Biochemist: The target is a MOSC domain-containing protein from Hyphomicrobiales: MIEITIFPMRSLPDGSATIAERPIDPEFWDVLVQDDNGELLDEKEDLETYGAAEAAVGLFLLKYPDASVDYH

The starting nanobody, numbered sequentially along its chain, is: EVQLVESGGGLVQPGGSLRLSCAASGFTFSDYGMSWVRQAPGKGLEWIGRINHKGYYYYNPSLKSLVTISRDNSKNTLYLQMNSLRAEDTATYYCARDDSSKGGRDYWGQGTTVTVSS

Predicted starting complex, target first:
């Protein structure tokens, strides 16, 4: 099974970034395409809006039509 | 040549903590994403998390409260901190290098075994 996941992201003080968990507001979004073992098959990073992330999901669904989508 | 060597596994009591290390050589460590993966006896591979080349951390939602990934580029070492360990966390733990250009993981370590038991 292939899974497409939108990750809301936030920056950290050292210049890295991680998932923005509620109540923290996301600063950007990443979309990852992974298999059942968590292997990264495809990705789009540093998307500035949630709408850009949804557009990336739509494009990934053309490439991976049987994928499930997980909205974080 | 690319080499990944995990260490730090062993026997730990339930509720305990353990830090695993993955020593990397043969490539520019800071230019690649890296993953931690585990395999419990008789089970399939379970992704724990990854750090990409930009320093973005992603975690398996079912494990995120248990683990923290970090990286020390000056030592070419990836770390996995595990806390509040339970018997079901018994597994062989692997580090792997991600290959975003081809998808998947192109190099793997030999694994280090963690046993959580009273």
């Amino acid at each position: 099974m292939i899974e497409i996941t939108i990750f809301p992201m936030r920056s950290l003080p050292d210049g890295s970034a991680t998932i923005a968990e509620r109540p923290i507001d996301p600063e950007f979004w990443d979309v990852l395409v992974q298999d059942d073992n968590g292997e990264l098959l495809d990705e789009k990073e540093d998307l500035e809006t949630y709408g850009a992330a949804e557009a990336a999901v739509g494009l990934f669904l053309l490439k991976y039509p049987d994928a499930s989508v997980d909205y974080h | 040549e690319v080499q990944l060597v995990e260490s730090g596994g062993g026997l730990v009591q339930p509720g305990g903590s353990l830090r695993l290390s993955c020593a990397a050589s043969g490539f520019t460590f800071s230019d690649y994403g890296m993953s931690w993966v585990r395999q419990a006896p008789g089970k399939g591979l379970e992704w724990i998390g990854r750090i990409n080349h930009k320093g973005y951390y992603y975690y398996n939602p079912s494990l995120k409260s248990l683990v923290t990934i970090s990286r020390d580029n000056s030592k070419n070492t990836l770390y996995l901190q595990m806390n509040s360990l339970r018997a079901e966390d018994t597994a062989t733990y692997y580090c792997a290098r991600d290959d975003s250009s081809k998808g998947g993981r192109d190099y793997w370590g030999q694994g280090t075994t963690v046993t959580v038991s009273s």

Structural biologist: Every structure and binding effect we discuss is computed rather than measured.

Biochemist: What does the first trial, Y58→F, do?

Structural biologist: Binder Y58, in CDR2, rests against target F7, M9, D30 and L32 and hydrogen-bonds to D30. The predicted effect is strongly negative, and no reliable binding pose emerges. Phenylalanine lacks only the hydroxyl, which suggests that the bond to that aspartate matters greatly.

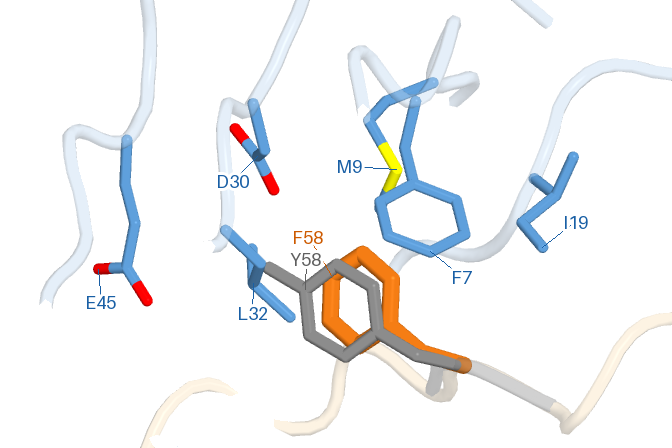
Y58→F overlaid on the earlier pose, with the old side chain gray, the new one orange, and target residues including F7, M9 and D30 blue. These views use one predicted model apiece and draw its polar contacts as dashes; a bond that most other predictions lack is treated as absent in the text.

Biochemist: How about Y58→I?

Structural biologist: It replaces the same tyrosine beside target F7, M9, D30 and L32. By the model, this variant is far less likely to bind than the start, and its placement is uncertain. Isoleucine is hydrophobic but shorter and cannot hydrogen-bond, so greasiness alone seems insufficient.

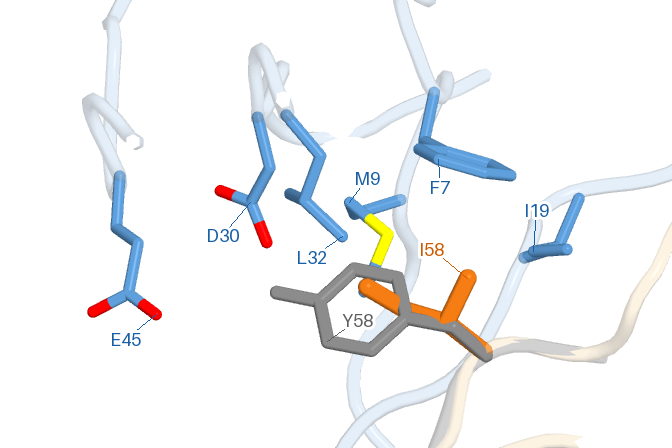
Y58→I overlaid on the earlier pose, near target F7, M9, D30 and L32.

Biochemist: And Y56→F, also in CDR2?

Structural biologist: Binder Y56 contacts target M9, A17, F28, D30 and D46, with a hydrogen bond to D46. The mutation has a large negative predicted effect, leaving the start as the current lead. No dependable complex is available to inspect, but here too the ring probably needs a polar group for its acidic neighbors.

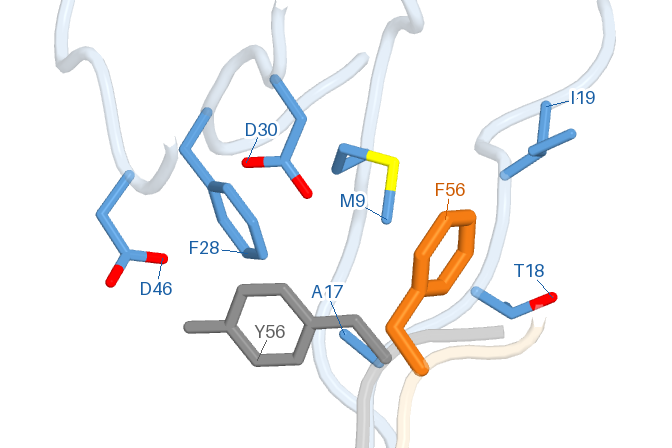
Y56→F among target M9, A17, F28, D30 and D46.

Biochemist: What happens next door with G55→F?

Structural biologist: Binder G55 makes a backbone-to-backbone hydrogen bond with target A17. The predicted effect is strongly positive, and this becomes the current lead. F55 keeps that bond and lays its ring against target S16, plausibly covering surface that glycine leaves bare.

Elsewhere, binder R50 gains a hydrogen bond to target Q34, and binder R50 and D98 both meet target L40. Binder R105 loses its bonds to the backbone of target N37 and G38. Some of the benefit may come from this wider adjustment.

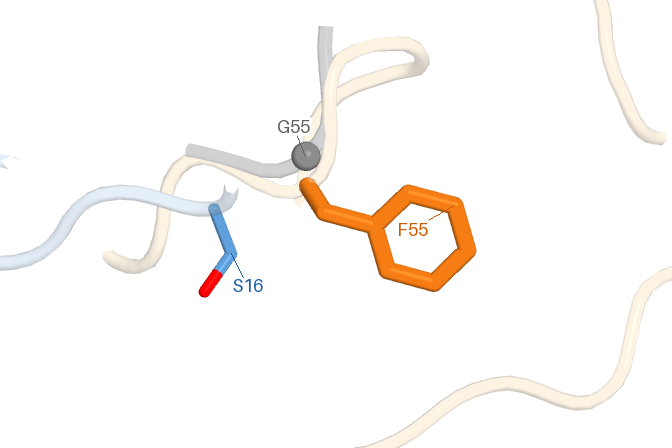
G55→F beside target S16.

Biochemist: With F55 carried forward, what about Y58→K/D99→F?

Structural biologist: Binder Y58 has its hydrophobic contacts and its bond to target D30, while D99, in CDR3, only grazes target L40. The model finds the pair much less likely to bind and cannot settle on a pose. Lysine could in principle pair with aspartate, but may replace a flat ring poorly. Either mutation could contribute to the loss.

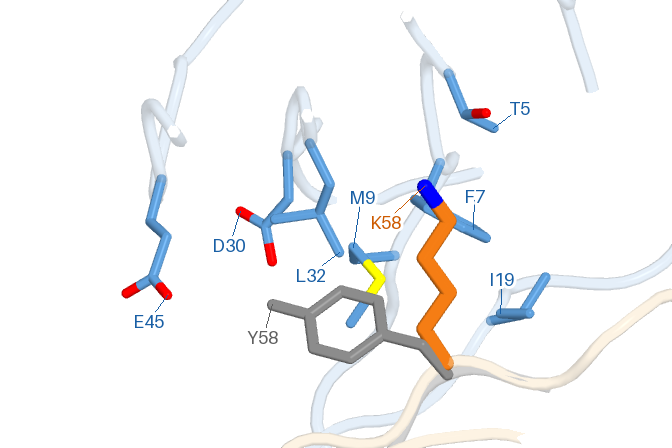
Y58→K overlaid on the earlier pose, near target F7, M9, D30 and L32.

Biochemist: What does R50→M change?

Structural biologist: Binder R50, in CDR2, touches target Q34 and L40 and hydrogen-bonds to Q34 and the G38 backbone. The predicted effect is negative and large. Methionine lies against target L32 and L40 but makes neither bond, a likely cause of the drop. Among other shifts, binder D98 and W108 lose contact with target L40 and E39, respectively.

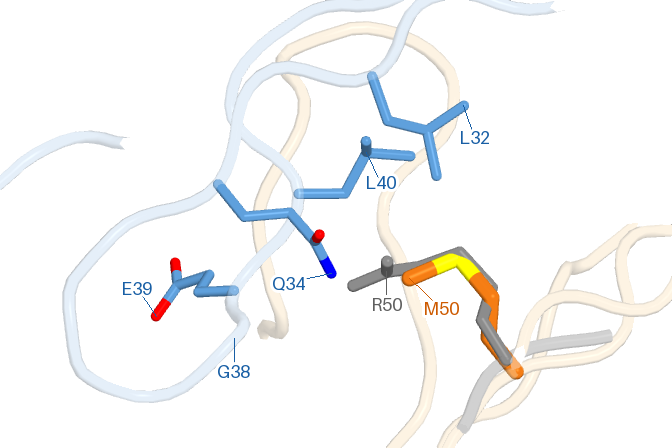
R50→M with target L32, Q34, G38 and L40.

Biochemist: How does F55→T/Y58→M fare?

Structural biologist: Binder F55 covers target S16 and pairs with the A17 backbone, while binder Y58 spans target F7, M9, D30 and L32. Binding becomes far less likely by the model, with no trustworthy pose. Losing two rings and the tyrosine's hydrogen bond may explain it, though their costs cannot be separated.

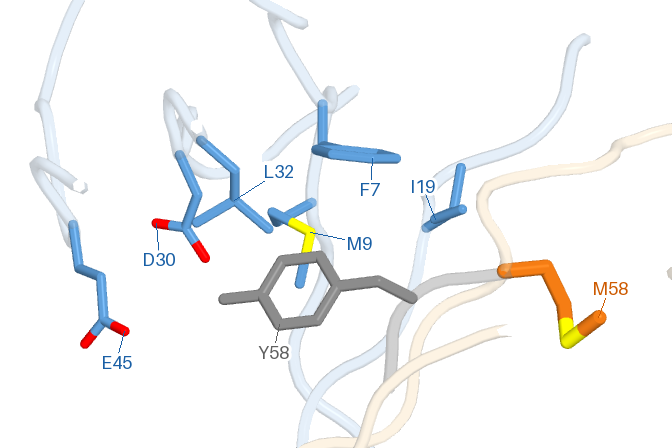
Y58→M overlaid on the earlier pose, near target F7, M9, D30 and L32.

Biochemist: And R50→K/R105→Y?

Structural biologist: Binder R50 bonds to target Q34 and G38, whereas R105, in CDR3, now just brushes target E39. Together the mutations have a strongly negative predicted effect.

K50 touches target L40 and forms a salt bridge with E43. Y105 meets target G38 and E39, with a backbone hydrogen bond to E39, and binder G104 gains a backbone bond with target L40. These gains do not explain the result. Perhaps lysine cannot reproduce the bonds of arginine's broad guanidinium group, but this trial does not isolate it.

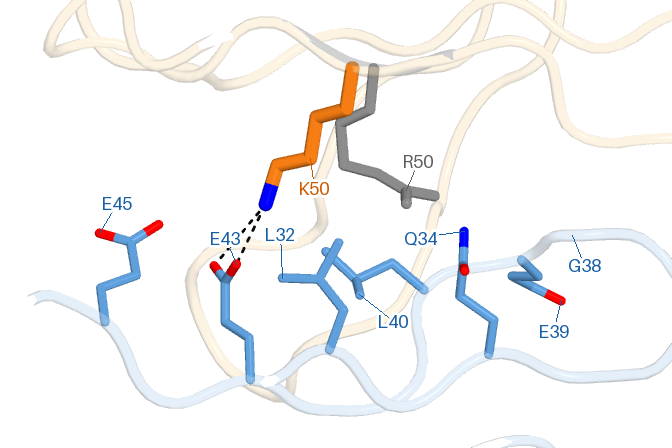
R50→K with target Q34, G38, L40 and E43.

Biochemist: What comes of Y56→T?

Structural biologist: The binder's tyrosine lies against target M9, A17 and F28 and reaches D46. With threonine, the model makes binding much less likely and gives no clear placement. Threonine has a hydroxyl, but is probably too short to fill the space or reach the acidic residues.

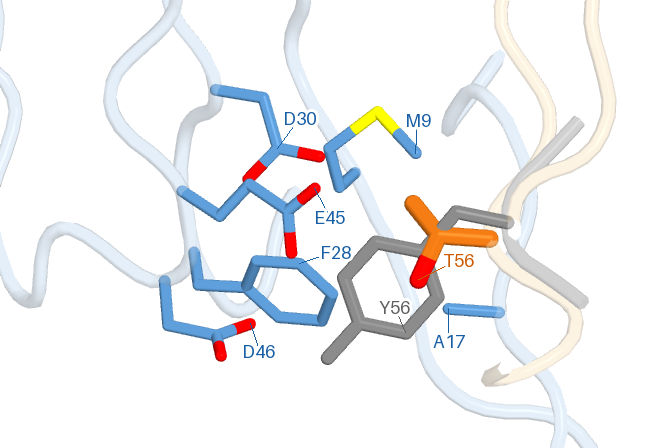
Y56→T among target M9, F28, D30 and D46.

Biochemist: What about R50→S/Y58→T?

Structural biologist: Binder R50 supplies hydrogen bonds to target Q34 and G38, and binder Y58 supplies one to target D30. The predicted effect is heavily negative, and the complex is poorly defined. Both replacements are polar but small, so they presumably fall short of those partners.

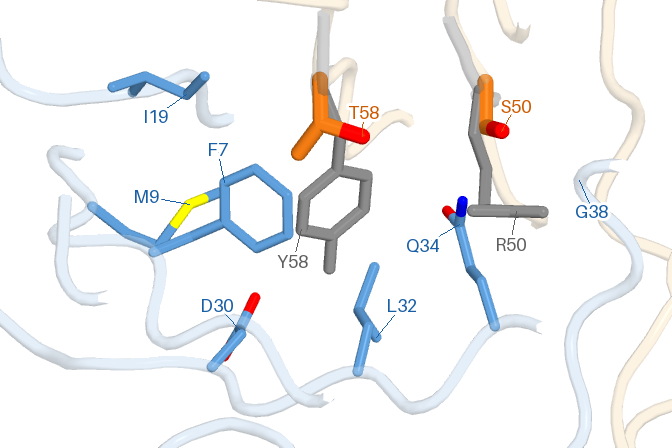
R50→S/Y58→T overlaid on the earlier pose, near target F7, D30, Q34 and G38.

Biochemist: And R50→Y/R105→K?

Structural biologist: Binder R50 engages target Q34, G38 and L40, while binder R105 has only a glancing contact with target E39. This variant is far less likely to bind, by the model. Without a credible pose, I can only suggest that rigid tyrosine cannot mimic arginine's bonding, and the lysine may also play a part. The G55→F design remains the current lead.

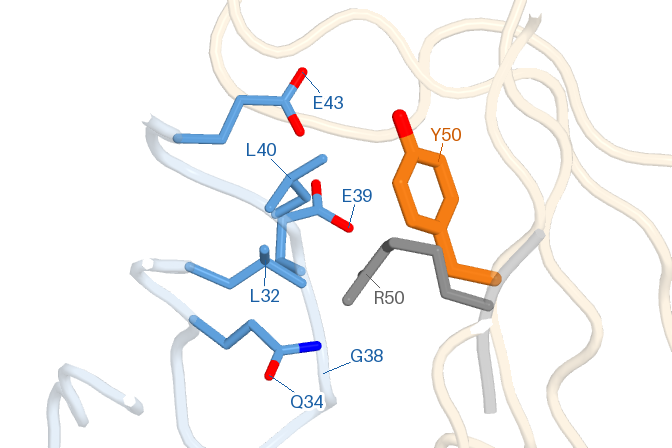
R50→Y with target L32, Q34, G38 and L40.

Biochemist: What does D106→A do in CDR3?

Structural biologist: Binder D106 sits against target E39, putting two negative charges close together. The predicted effect is positive, and A106 joins F55 in the current lead. Alanine still touches target E39, and its backbone hydrogen-bonds to that residue. Relief of charge repulsion is the likely reason for the gain.

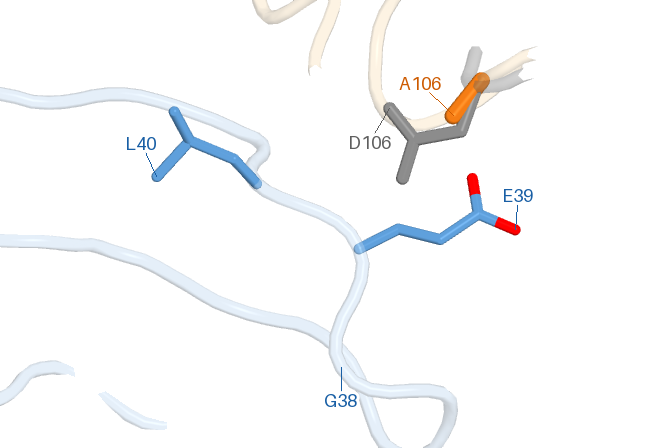
D106→A beside target G38, E39 and L40.

Biochemist: From there, how does Y56→F/D98→G do?

Structural biologist: Binder Y56 bonds to target D46 amid its ring contacts, and D98, in CDR3, leans on target L40. The result is a large negative predicted effect. F56 contacts target M9, S16, A17 and F28, but no longer D30 or D46. G98 makes a backbone bond with target L40.

Other hydrogen bonds appear, but binder R50 loses those to target Q34 and G38. The missing hydroxyl is a reasonable suspect, given Y56→F alone, although glycine may add to the damage.

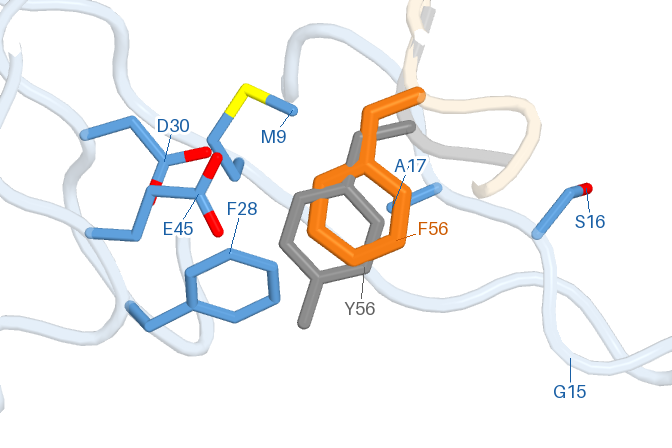
Y56→F among target M9, S16, A17 and F28.

Biochemist: And Y56→L?

Structural biologist: This replaces the ring between target M9, A17, F28, D30 and D46. The model rates the variant much less likely to bind and cannot place it reliably. Leucine offers neither a flat face nor a polar group, and this site appears to want both.

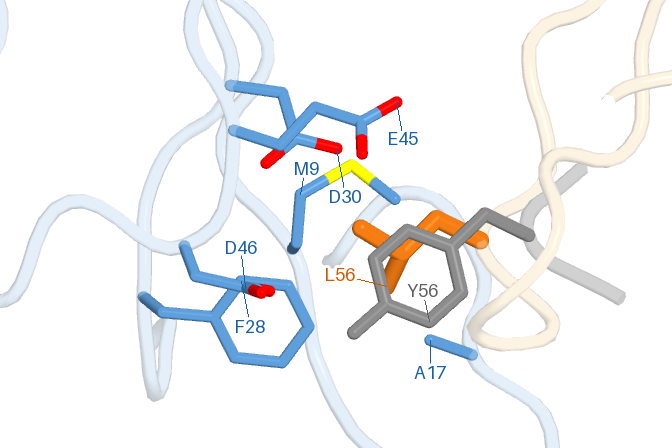
Y56→L among target M9, F28, D30 and D46.

Biochemist: What happens with Y56→H/Y57→W?

Structural biologist: Binder Y56 has those same contacts, and its CDR2 neighbor Y57 uses its backbone to bond with target A17 and T18. The predicted effect is positive, so both mutations enter the current lead.

H56 keeps contact with target M9, A17 and F28 and hydrogen-bonds to D30 instead of D46. W57 has both backbone bonds and adds packing against target L12 and T18. Binder Y59 also gains contacts with target I19 and E21, including a hydrogen bond to E21, while binder S100 loses its contact with target L40 and binder W108 its bond to target E39.

Histidine plausibly meets the need for a polar ring while tryptophan buries more surface, but neither can be credited alone.

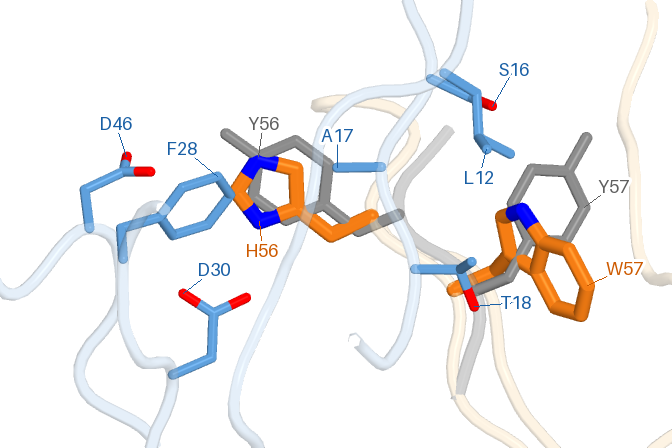
Y56→H/Y57→W with target L12, A17, T18, F28 and D30.

Biochemist: What about A106→H?

Structural biologist: In the current lead, binder A106 only skims target E39. The predicted effect is about neutral, so alanine stays. Histidine makes no consistent target contact, which fits the idea that the earlier gain here comes mainly from removing a negative charge.

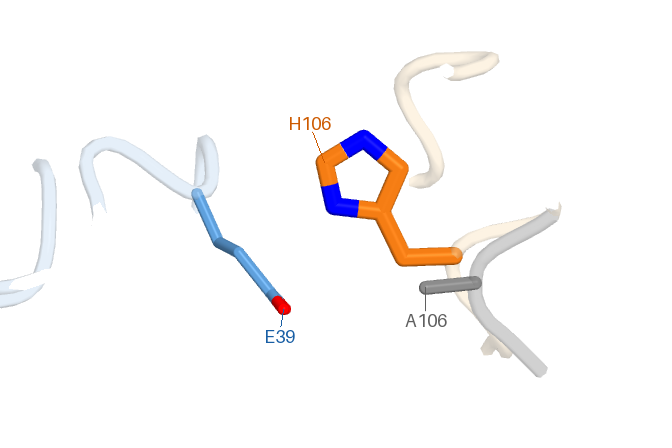
A106→H near target E39.

Biochemist: Which design comes out best overall?

Structural biologist: The one carrying G55→F/Y56→H/Y57→W/D106→A, which by the model is far more likely to bind than the start: EVQLVESGGGLVQPGGSLRLSCAASGFTFSDYGMSWVRQAPGKGLEWIGRINHKFHWYYNPSLKSLVTISRDNSKNTLYLQMNSLRAEDTATYYCARDDSSKGGRAYWGQGTTVTVSS

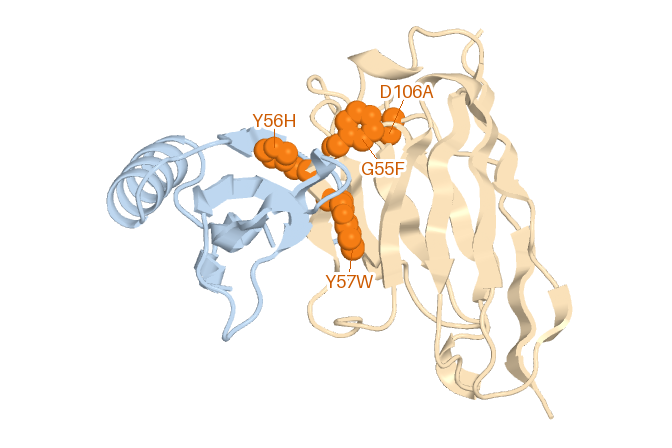
The final complex, with the target pale blue, the binder pale orange, and side chains that differ from the start as orange spheres.

Biochemist: So what does this target want from a binder?

Structural biologist: The predictions favor an interface carried by CDR2, with side chains that both pack and hydrogen-bond. That means binder R50 for target Q34 and G38, binder Y58 for target D30 and its hydrophobic surroundings, and a polar ring at binder position 56, either tyrosine or histidine alongside W57. They also favor phenylalanine at binder position 55 and, together with H56, tryptophan at 57, adding surface around the backbone pairing with target A17.

Binder N52 bonds to target E45, binder K54 pairs with target E45 and D46, and framework residues such as L45 and W47 add packing, though no trial tests them.

The predictions disfavor an acidic residue at binder position 106, near target E39, and purely hydrophobic replacements at 50, 56 or 58. Short polar side chains at those three positions also fare poorly, although only at 56 is one tried alone.